# Sequence replacements in a nanobody designed against a Treponema chemotaxis protein

The target was a methyl-accepting chemotaxis protein from Treponema phagedenis, possibly just one domain of it.

Target sequence: MSYKLSKKSEGLLQASSIIQNIASQTNLLAMNASIEAAHAGDSGKGFAVVAGEIRKLANETTIHGMEIAKILKETSEIINALKDSGKMAEQVFGSVFNLTNRFSTGKSYYAGNTRTEQT

Starting nanobody, numbered sequentially rather than by an antibody scheme: QVQLVESGGGLVQAGDSLRLSCAASGLTSSILEMGWFRQAPGREREFVASIIIKVGSTYGTDSVKGRFAISRDNAKNTMYLQMNSLKPEDTAVYYCAAYTSVSDDGLFDYWGQGTQVTVSS

Backbone model:
Amino acid sequence: MSYKLSKKSEGLLQASSIIQNIASQTNLLAMNASIEAAHAGDSGKGFAVVAGEIRKLANETTIHGMEIAKILKETSEIINALKDSGKMAEQVFGSVFNLTNRFSTGKSYYAGNTRTEQT
Amino acid sequence: QVQLVESGGGLVQAGDSLRLSCAASGLTSSILEMGWFRQAPGREREFVASIIIKVGSTYGTDSVKGRFAISRDNAKNTMYLQMNSLKPEDTAVYYCAAYTSVSDDGLFDYWGQGTQVTVSS
């Protein structure tokens, strides 16, 4: 369970990084489009508005991508803590099982030796 | 209103390093991205590098990739350009620029006065 969840979290971190790279490339393309629109003067004014909106969207996408990556990193740390807790629980269960076996064996041993009101 | 002041320019020899600074003041919370442009004599102003202020993501033109690094100190509202392995063709006036939330055409809307960088062979 936790291993599969950790692998999914890692895959999401990679996806977030790809989205941030796309947003960064979109920012540059929109900036270049704004520059070309400015060179076109009045003919490029409508294009400049669209390029400006795309550039703001790219900046926001980069920011949100970084926020998502932070959340996923924190989630991965929580998953690892759950994995460590599961290992500890497994060790405790193993110890109880071993103690139960020794207790059962010891009880059988005592029953065979001490049925006579001993000591 | 945003004001930008560049510093750190000067005369150096090829292979040297320089670090440019750009201090921002005024309505600095409106700044989304800061960048460096340069203009050599007789040439058009060209983009060098930029940084998204909130998260520190950077972009730079291919001609300076691997040699120049842009960074920021948000506490001081200051952006830096570390220029390494300088070449005579890097000789230009370097301008700091800010792209703010009020820009409606996608262009950097505030500019510094520029700082001269001269690289002799």

All structures and outcomes below were predicted by a structural model and have not been verified by measurement.

## Round 1: I52V and Y99N

With I52V in CDR2 and Y99N in CDR3, predicted binding was essentially unchanged, so the starting design remained the parent sequence. The binder's Ile52 had rested against target Asn59 and Thr62, while its Tyr99 lay along target Arg55 and Lys56. The smaller valine only grazed Asn59, and the asparagine found no lasting partner.

The nanobody also shifted. It lost contacts that included the hydrogen bond from its Glu33 to target Asn27, but its Glu44 and Tyr59 gained hydrogen bonds to target His39 and Asn59, respectively. These gains may have offset the losses.

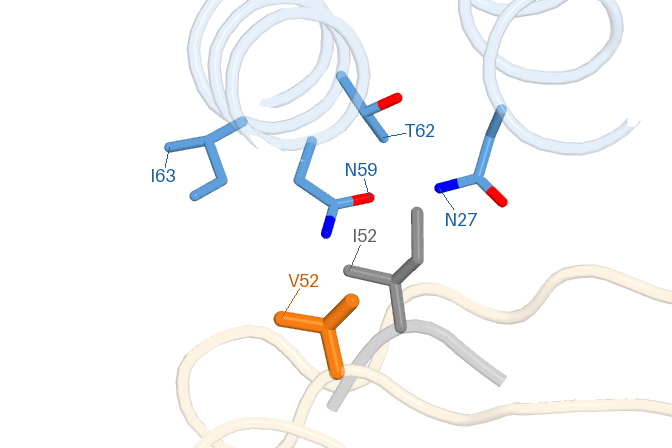
I52V, with the old side chain in gray, the new one in orange and target Asn27, Asn59, Thr62 and Ile63 in blue. These views use one predicted model apiece and draw its polar contacts as dashes; some don't hold up in repeat predictions, and the text doesn't count them.

## Round 2: Y59V and V102S

Y59V in CDR2, together with V102S in CDR3, improved predicted binding, and both entered the parent sequence. Binder Tyr59 had leaned on target Leu28, whereas valine sat against Ser24, one helical turn away. Binder Val102 had only brushed target Lys56, and serine made no consistent contact. A compact residue may have fitted better beside the helix, and a polar one may have suited a mostly unengaged loop position, but the two effects were not separated.

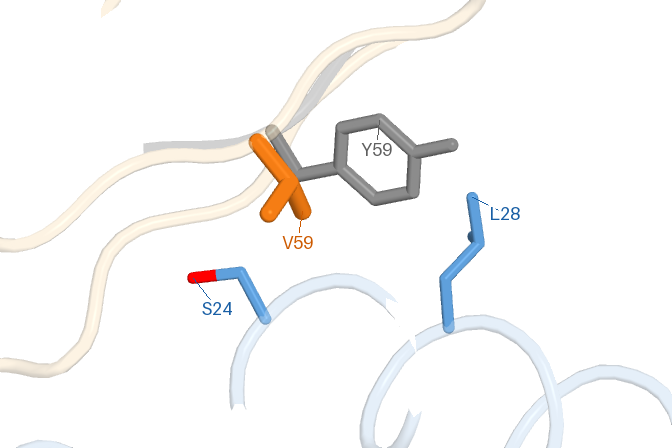
Y59V beside target Ser24 and Leu28.

## Round 3: S57H

The CDR2 replacement S57H was predicted to be harmless but offered no advantage, and it was not kept. Binder Ser57 had been in marginal contact with target Ser24, Thr62 and Met66. Histidine reached further, hydrogen bonding to Ser24 and resting against the other two. The cost of stripping water from a polar ring may have cancelled the value of those contacts.

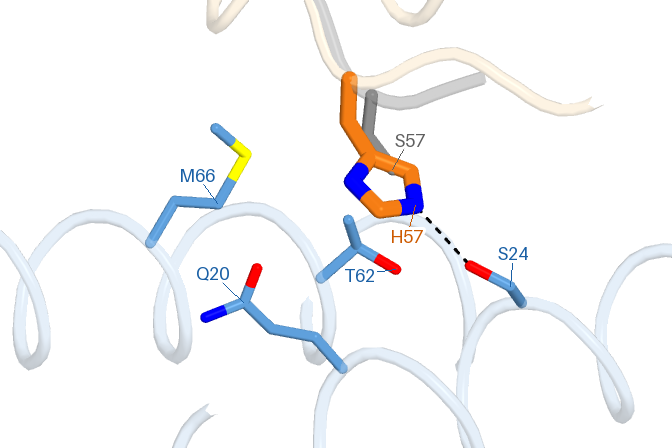
S57H with target Gln20, Ser24, Thr62 and Met66.

## Round 4: Y99G and G106L

Combining Y99G and G106L in CDR3 greatly reduced predicted binding, and the pair was dropped. The variant could not be placed reliably on the target. In the parent sequence, Tyr99 had covered target Arg55 and Lys56, and the backbone of Gly106 had hydrogen bonded to the same arginine. Removing the ring could have left that patch unsupported, while leucine could have crowded a close approach of the backbone.

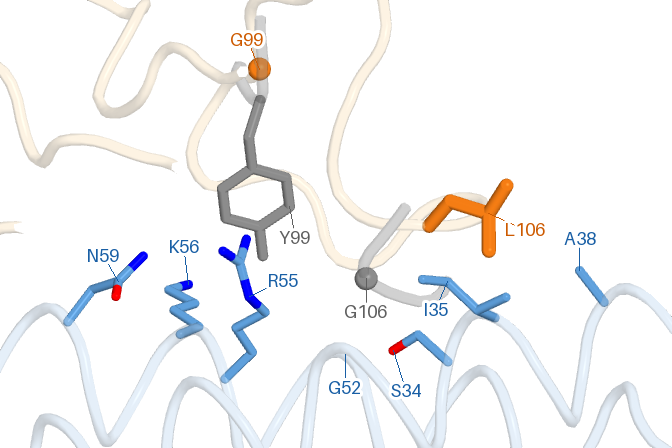
G106L and Y99G with target residues including Ser34, Gly52, Arg55 and Lys56.

## Round 5: I52Y and G106D

A variant carrying I52Y in CDR2 and G106D in CDR3 scored far below the parent sequence and was set aside. No dependable binding arrangement emerged, so only the old contacts offered clues. Binder Ile52 had nestled among target Asn59, Thr62 and Ile63, where tyrosine may have been too large. Aspartate might seem a natural partner for target Arg55, but binder Gly106 had engaged that residue through its backbone, and an added side chain may have disturbed the fit.

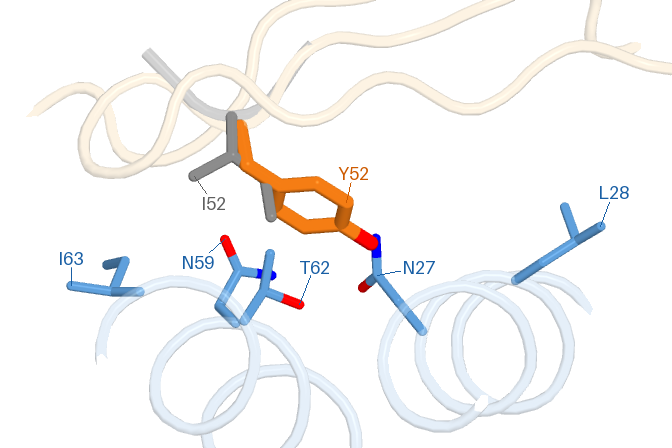
I52Y, laid onto the earlier design's pose, with target Asn27, Leu28, Asn59, Thr62 and Ile63.

## Round 6: V55T

V55T in CDR2 was expected to reduce affinity, so valine stayed. Binder Val55 had contacted the hydrophobic target residues Ile63 and Met66. Threonine kept both and added target Thr62, but binder Glu33 lost its hydrogen bond to target Asn59, and binder Ile52 lost touch with target Ile63. Threonine has nearly the shape of valine, with a hydroxyl in place of a methyl, so the result suggested that this patch preferred a nonpolar partner.

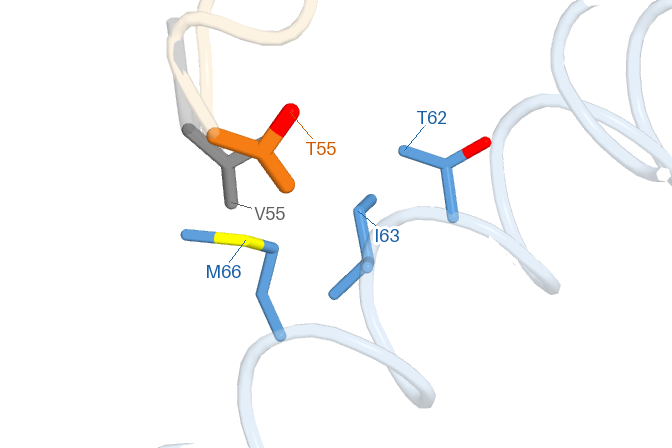
V55T next to target Thr62, Ile63 and Met66.

## Round 7: L32R and I53W

L32R in CDR1 and I53W in CDR2 were jointly predicted to be helpful and were carried forward. Binder Leu32 had scarcely reached target Asn59, while arginine lay against target Lys56, bringing two positive charges close. The backbone hydrogen bonds from binder Ser101 and Ser103 to that lysine disappeared. Neither isoleucine nor tryptophan at binder position 53 held a stable target contact.

The contacts did not readily explain the gain. Packing by the arginine's long carbon chain or an indirect effect of tryptophan on CDR2 may have contributed.

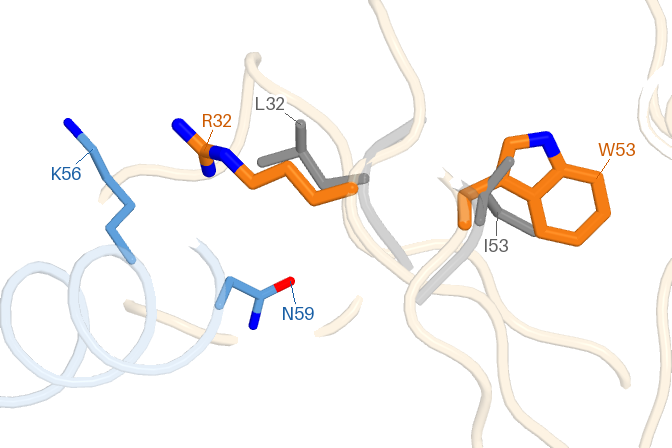
L32R and I53W with target Lys56 and Asn59.

## Round 8: S57G

S57G in CDR2 was expected to enhance affinity, and it joined the parent sequence. Serine had skimmed target Ser24 and Thr62, and glycine was similarly marginal near Thr62 and Met66. The gains appeared elsewhere: binder Val59 settled against target Asn27, and binder Asp104 formed a salt bridge with target Lys56. Glycine's small size and backbone freedom may have let the nanobody seat better, a benefit that histidine's extra contacts had not delivered.

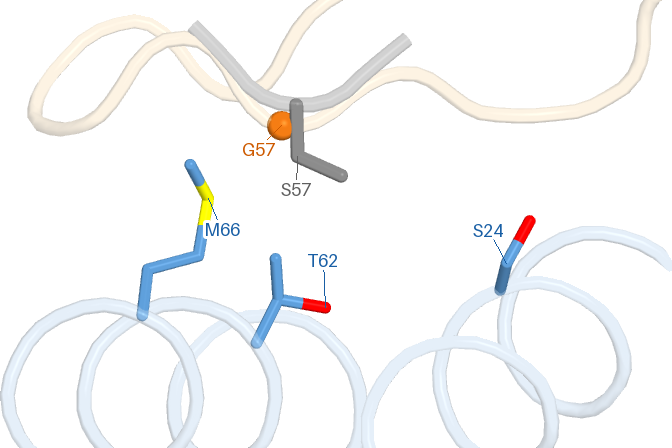
S57G near target Ser24, Thr62 and Met66.

## Round 9: Y99R and L107I

The CDR3 pair Y99R and L107I was predicted to be very harmful and was discarded. The model found no convincing placement for the variant. Binder Tyr99 had lain against target Arg55, so arginine there may have introduced charge repulsion. Binder Leu107 had fitted against target Ser34 and Ile35, and isoleucine, which branches nearer the backbone, may have matched that surface less well. Either replacement could have been responsible.

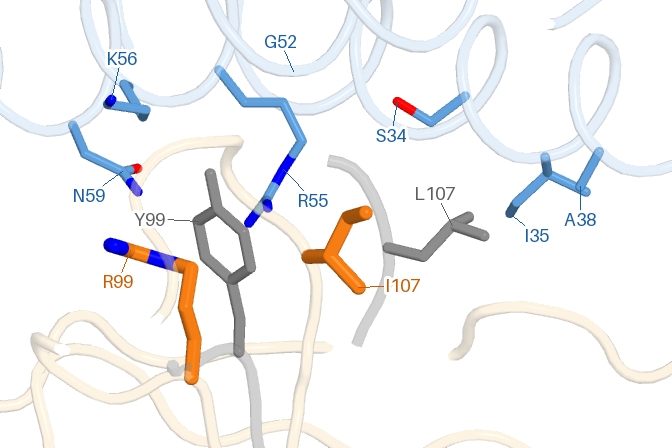
Y99R and L107I with target residues including Ser34, Ile35, Arg55 and Lys56.

## Round 10: I52R

On its own, I52R in CDR2 sharply reduced predicted binding, leaving the parent sequence as it was. Binder Ile52 had filled the space beside target Asn59, Thr62 and Ile63, and with arginine the complex could no longer be modelled with confidence. A long, charged side chain was probably hard to accommodate where a compact hydrophobic one had been.

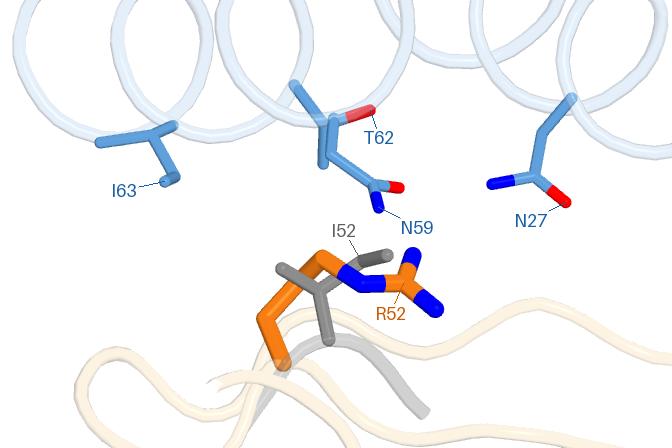
I52R with target Asn27, Asn59, Thr62 and Ile63.

## Round 11: V59N and L107V

Pairing V59N in CDR2 with L107V in CDR3 gave a design that scored below the parent sequence and was not adopted. The binder's new Asn59 preserved valine's contact with target Asn27, added target Leu28 and hydrogen bonded to target Ser24. In contrast, shortening binder Leu107 exchanged its packing against target Ser34 and Ile35 for glancing contacts with Ser34 and Arg55. The salt bridge from binder Asp104 to target Lys56 also vanished. The CDR3 losses plausibly outweighed the CDR2 gains, although neither replacement was tested alone.

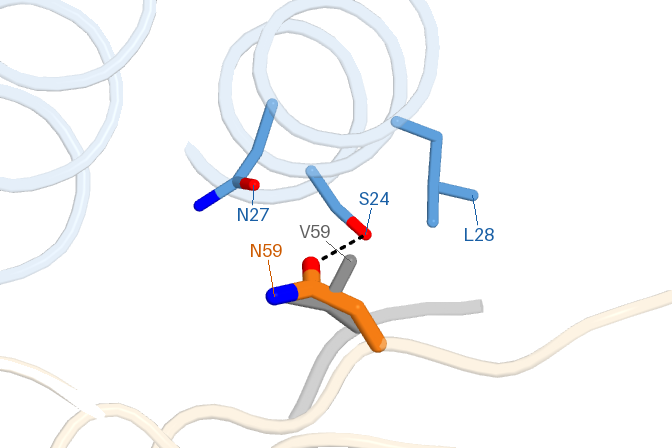
V59N beside target Ser24, Asn27 and Leu28.

## Round 12: I52L

I52L in CDR2 was expected to reduce affinity substantially, and isoleucine was retained. Leucine still met target Asn59 and Thr62 but no longer reached Ile63. Binder Lys54 also lost Ile63, and in CDR3, Asp104 lost its salt bridge to target Lys56 while Phe108 came away from target Arg55.

Because the two isomers are similar in size and hydrophobicity, shape was the likely cause. Valine shares isoleucine's branching at the beta carbon and had been tolerated in round 1, albeit with a second replacement and a shifted pose.

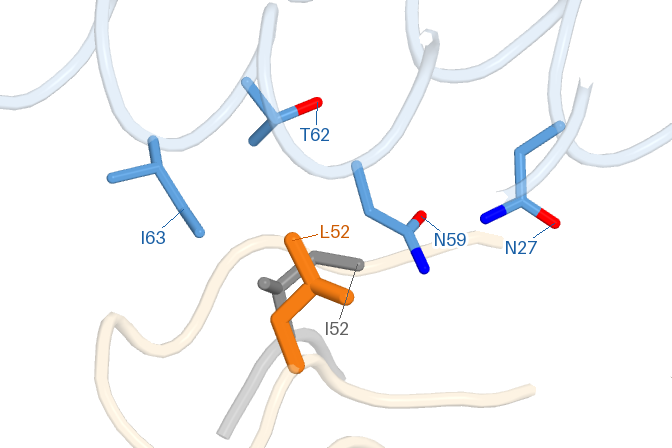
I52L among target Asn27, Asn59, Thr62 and Ile63.

## Round 13: Y99K

The single CDR3 replacement Y99K scored far below the parent sequence and was rejected. Binder Tyr99 had rested on target Arg55, whereas the lysine variant had no trustworthy bound structure. An aromatic ring can interact favorably with arginine's flat, charged end. Lysine removed that possibility and probably added repulsion from target Arg55 and Lys56.

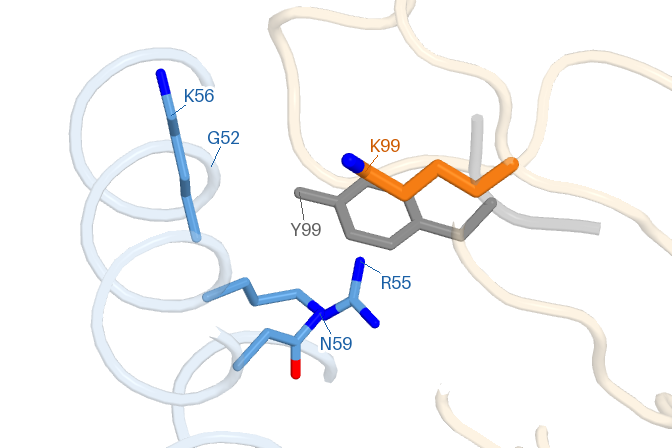
Y99K with target Gly52, Arg55, Lys56 and Asn59.

## Round 14: S103K

After S103K in CDR3, predicted binding was reduced, so serine remained. Binder Ser103 had only lightly touched target Lys56, and lysine found no regular partner. Elsewhere, binder Arg32 moved away from Lys56, losing its packing along with the like-charge pairing, and binder Asp104 came near target Glu53, another negative charge. The penalty therefore seemed indirect, perhaps arising from a loop rearrangement.

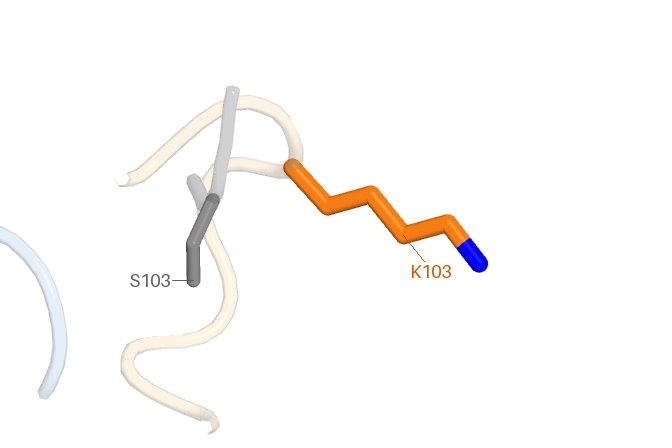
S103K, with no target residue near enough to be drawn.

## Round 15: Y99L

Y99L in CDR3 was predicted to be strongly harmful and was not carried forward. Leucine hardly reached target Arg55, against which tyrosine had packed. Binder Arg32 also left target Lys56, and binder Glu33 lost its hydrogen bond to target Asn27. Since leucine added no charge, the result suggested that hydrophobicity alone could not stand in for the ring in this pose.

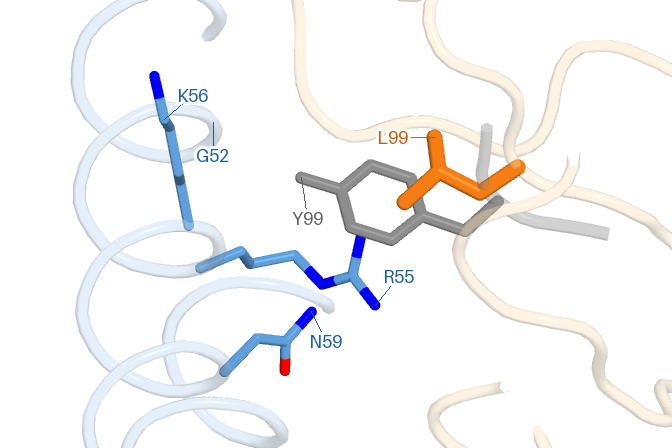
Y99L near target Gly52, Arg55, Lys56 and Asn59.

## Round 16: V59Y and Y99F

Restoring the CDR2 tyrosine with V59Y while making Y99F in CDR3 reduced predicted binding, and the parent sequence stood. Binder Tyr59 kept valine's contact with target Asn27, added Ser24 and hydrogen bonded to target Asn59 and Thr62. Binder Phe99 still lay against target Arg55. However, the links from binder Glu33 to target Asn27 and from binder Asp104 to target Lys56 were lost. The bulk at position 59 may have altered the seating, or the missing hydroxyl at position 99 may have mattered.

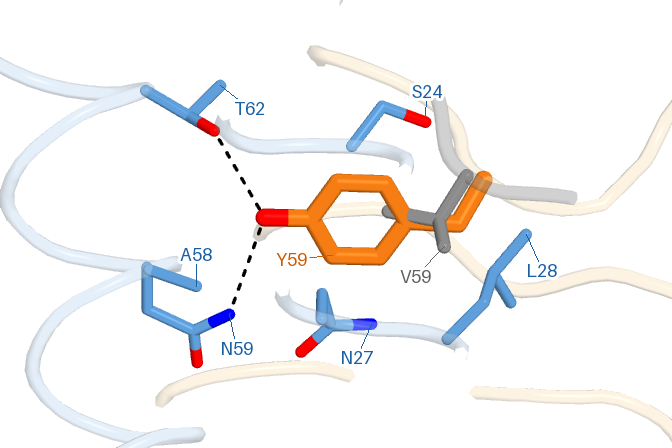
V59Y with target residues including Ser24, Asn27, Asn59 and Thr62.

## Round 17: G57Q and G106H

Together, G57Q in CDR2 and G106H in CDR3 were expected to reduce affinity greatly, and neither was kept. Glutamine packed against target Thr62 and Met66, which glycine had only grazed. Histidine retained the backbone hydrogen bond to target Arg55 and added contacts with target Gly52, Glu53 and Lys56, while binder Glu44 met target His39.

In exchange, binder Tyr99 and Arg32 lost their packing against target Arg55 and Lys56, respectively, and binder Glu33 lost its bond to target Asn27. Filling one or both glycine positions may have pushed more valuable contacts apart.

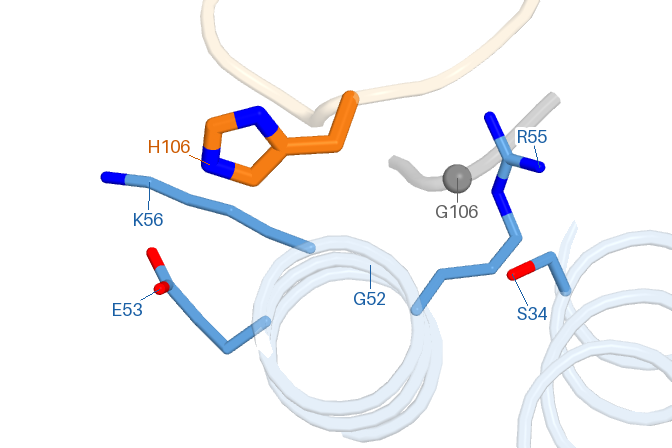
G106H with target Ser34, Gly52, Glu53, Arg55 and Lys56.

## The resulting design

The best design came from round 8 and carried L32R, I53W, S57G, Y59V and V102S. It scored far above the starting nanobody, and its interface was predicted with moderate confidence.

Final sequence: QVQLVESGGGLVQAGDSLRLSCAASGLTSSIREMGWFRQAPGREREFVASIIWKVGGTVGTDSVKGRFAISRDNAKNTMYLQMNSLKPEDTAVYYCAAYTSSSDDGLFDYWGQGTQVTVSS

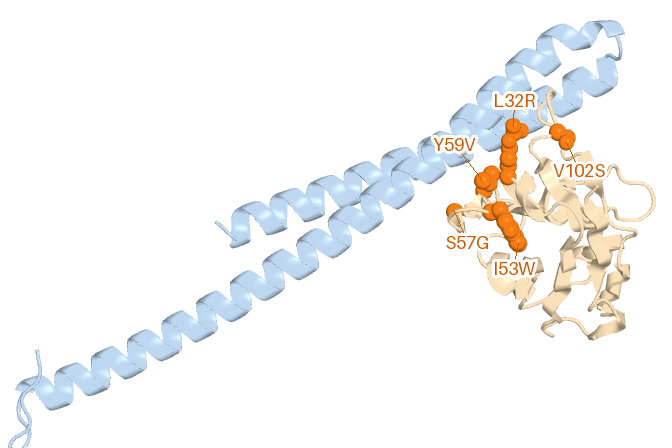
The whole final complex, with the target in pale blue, the binder in pale orange and side chains that differ from the start as orange spheres.

## What this target wanted from a binder

The predictions favored closely fitted nonpolar side chains on the target's helices. Binder Ile52, Lys54 and Val55 gathered around target Ile63, with Val55 extending to Met66. Position 52 appeared to need a compact, beta-branched residue and position 55 a nonpolar one. The binder's framework Phe47 covered target Leu28 and Met31, its Leu107 met Ser34 and Ile35, and its Phe108 bridged Met31 and Arg55.

The polar interface centered on target Arg55, which received a salt bridge from binder Glu33, a backbone hydrogen bond from Gly106 and ring packing from Tyr99. Glu33 also hydrogen bonded to target Asn27 and Asn59, while binder Arg32 and Asp104 engaged target Lys56. The backbones of binder Thr58 and Asp105 bonded to target Ser24 and Ser34, respectively. Several of these binder residues, including Glu33, Asp104 and both phenylalanines, were never replaced, so their importance was inferred from contacts alone.

On the binder, the predictions favored keeping tyrosine at 99, glycine at 57 and, on the evidence of paired replacements, valine at 59, glycine at 106 and leucine at 107. They argued against leucine or arginine at 52, threonine at 55, lysine or leucine at 99 and lysine at 103. They also disfavored side chains that gained local contacts at the expense of the network around target Asn27, Arg55 and Lys56.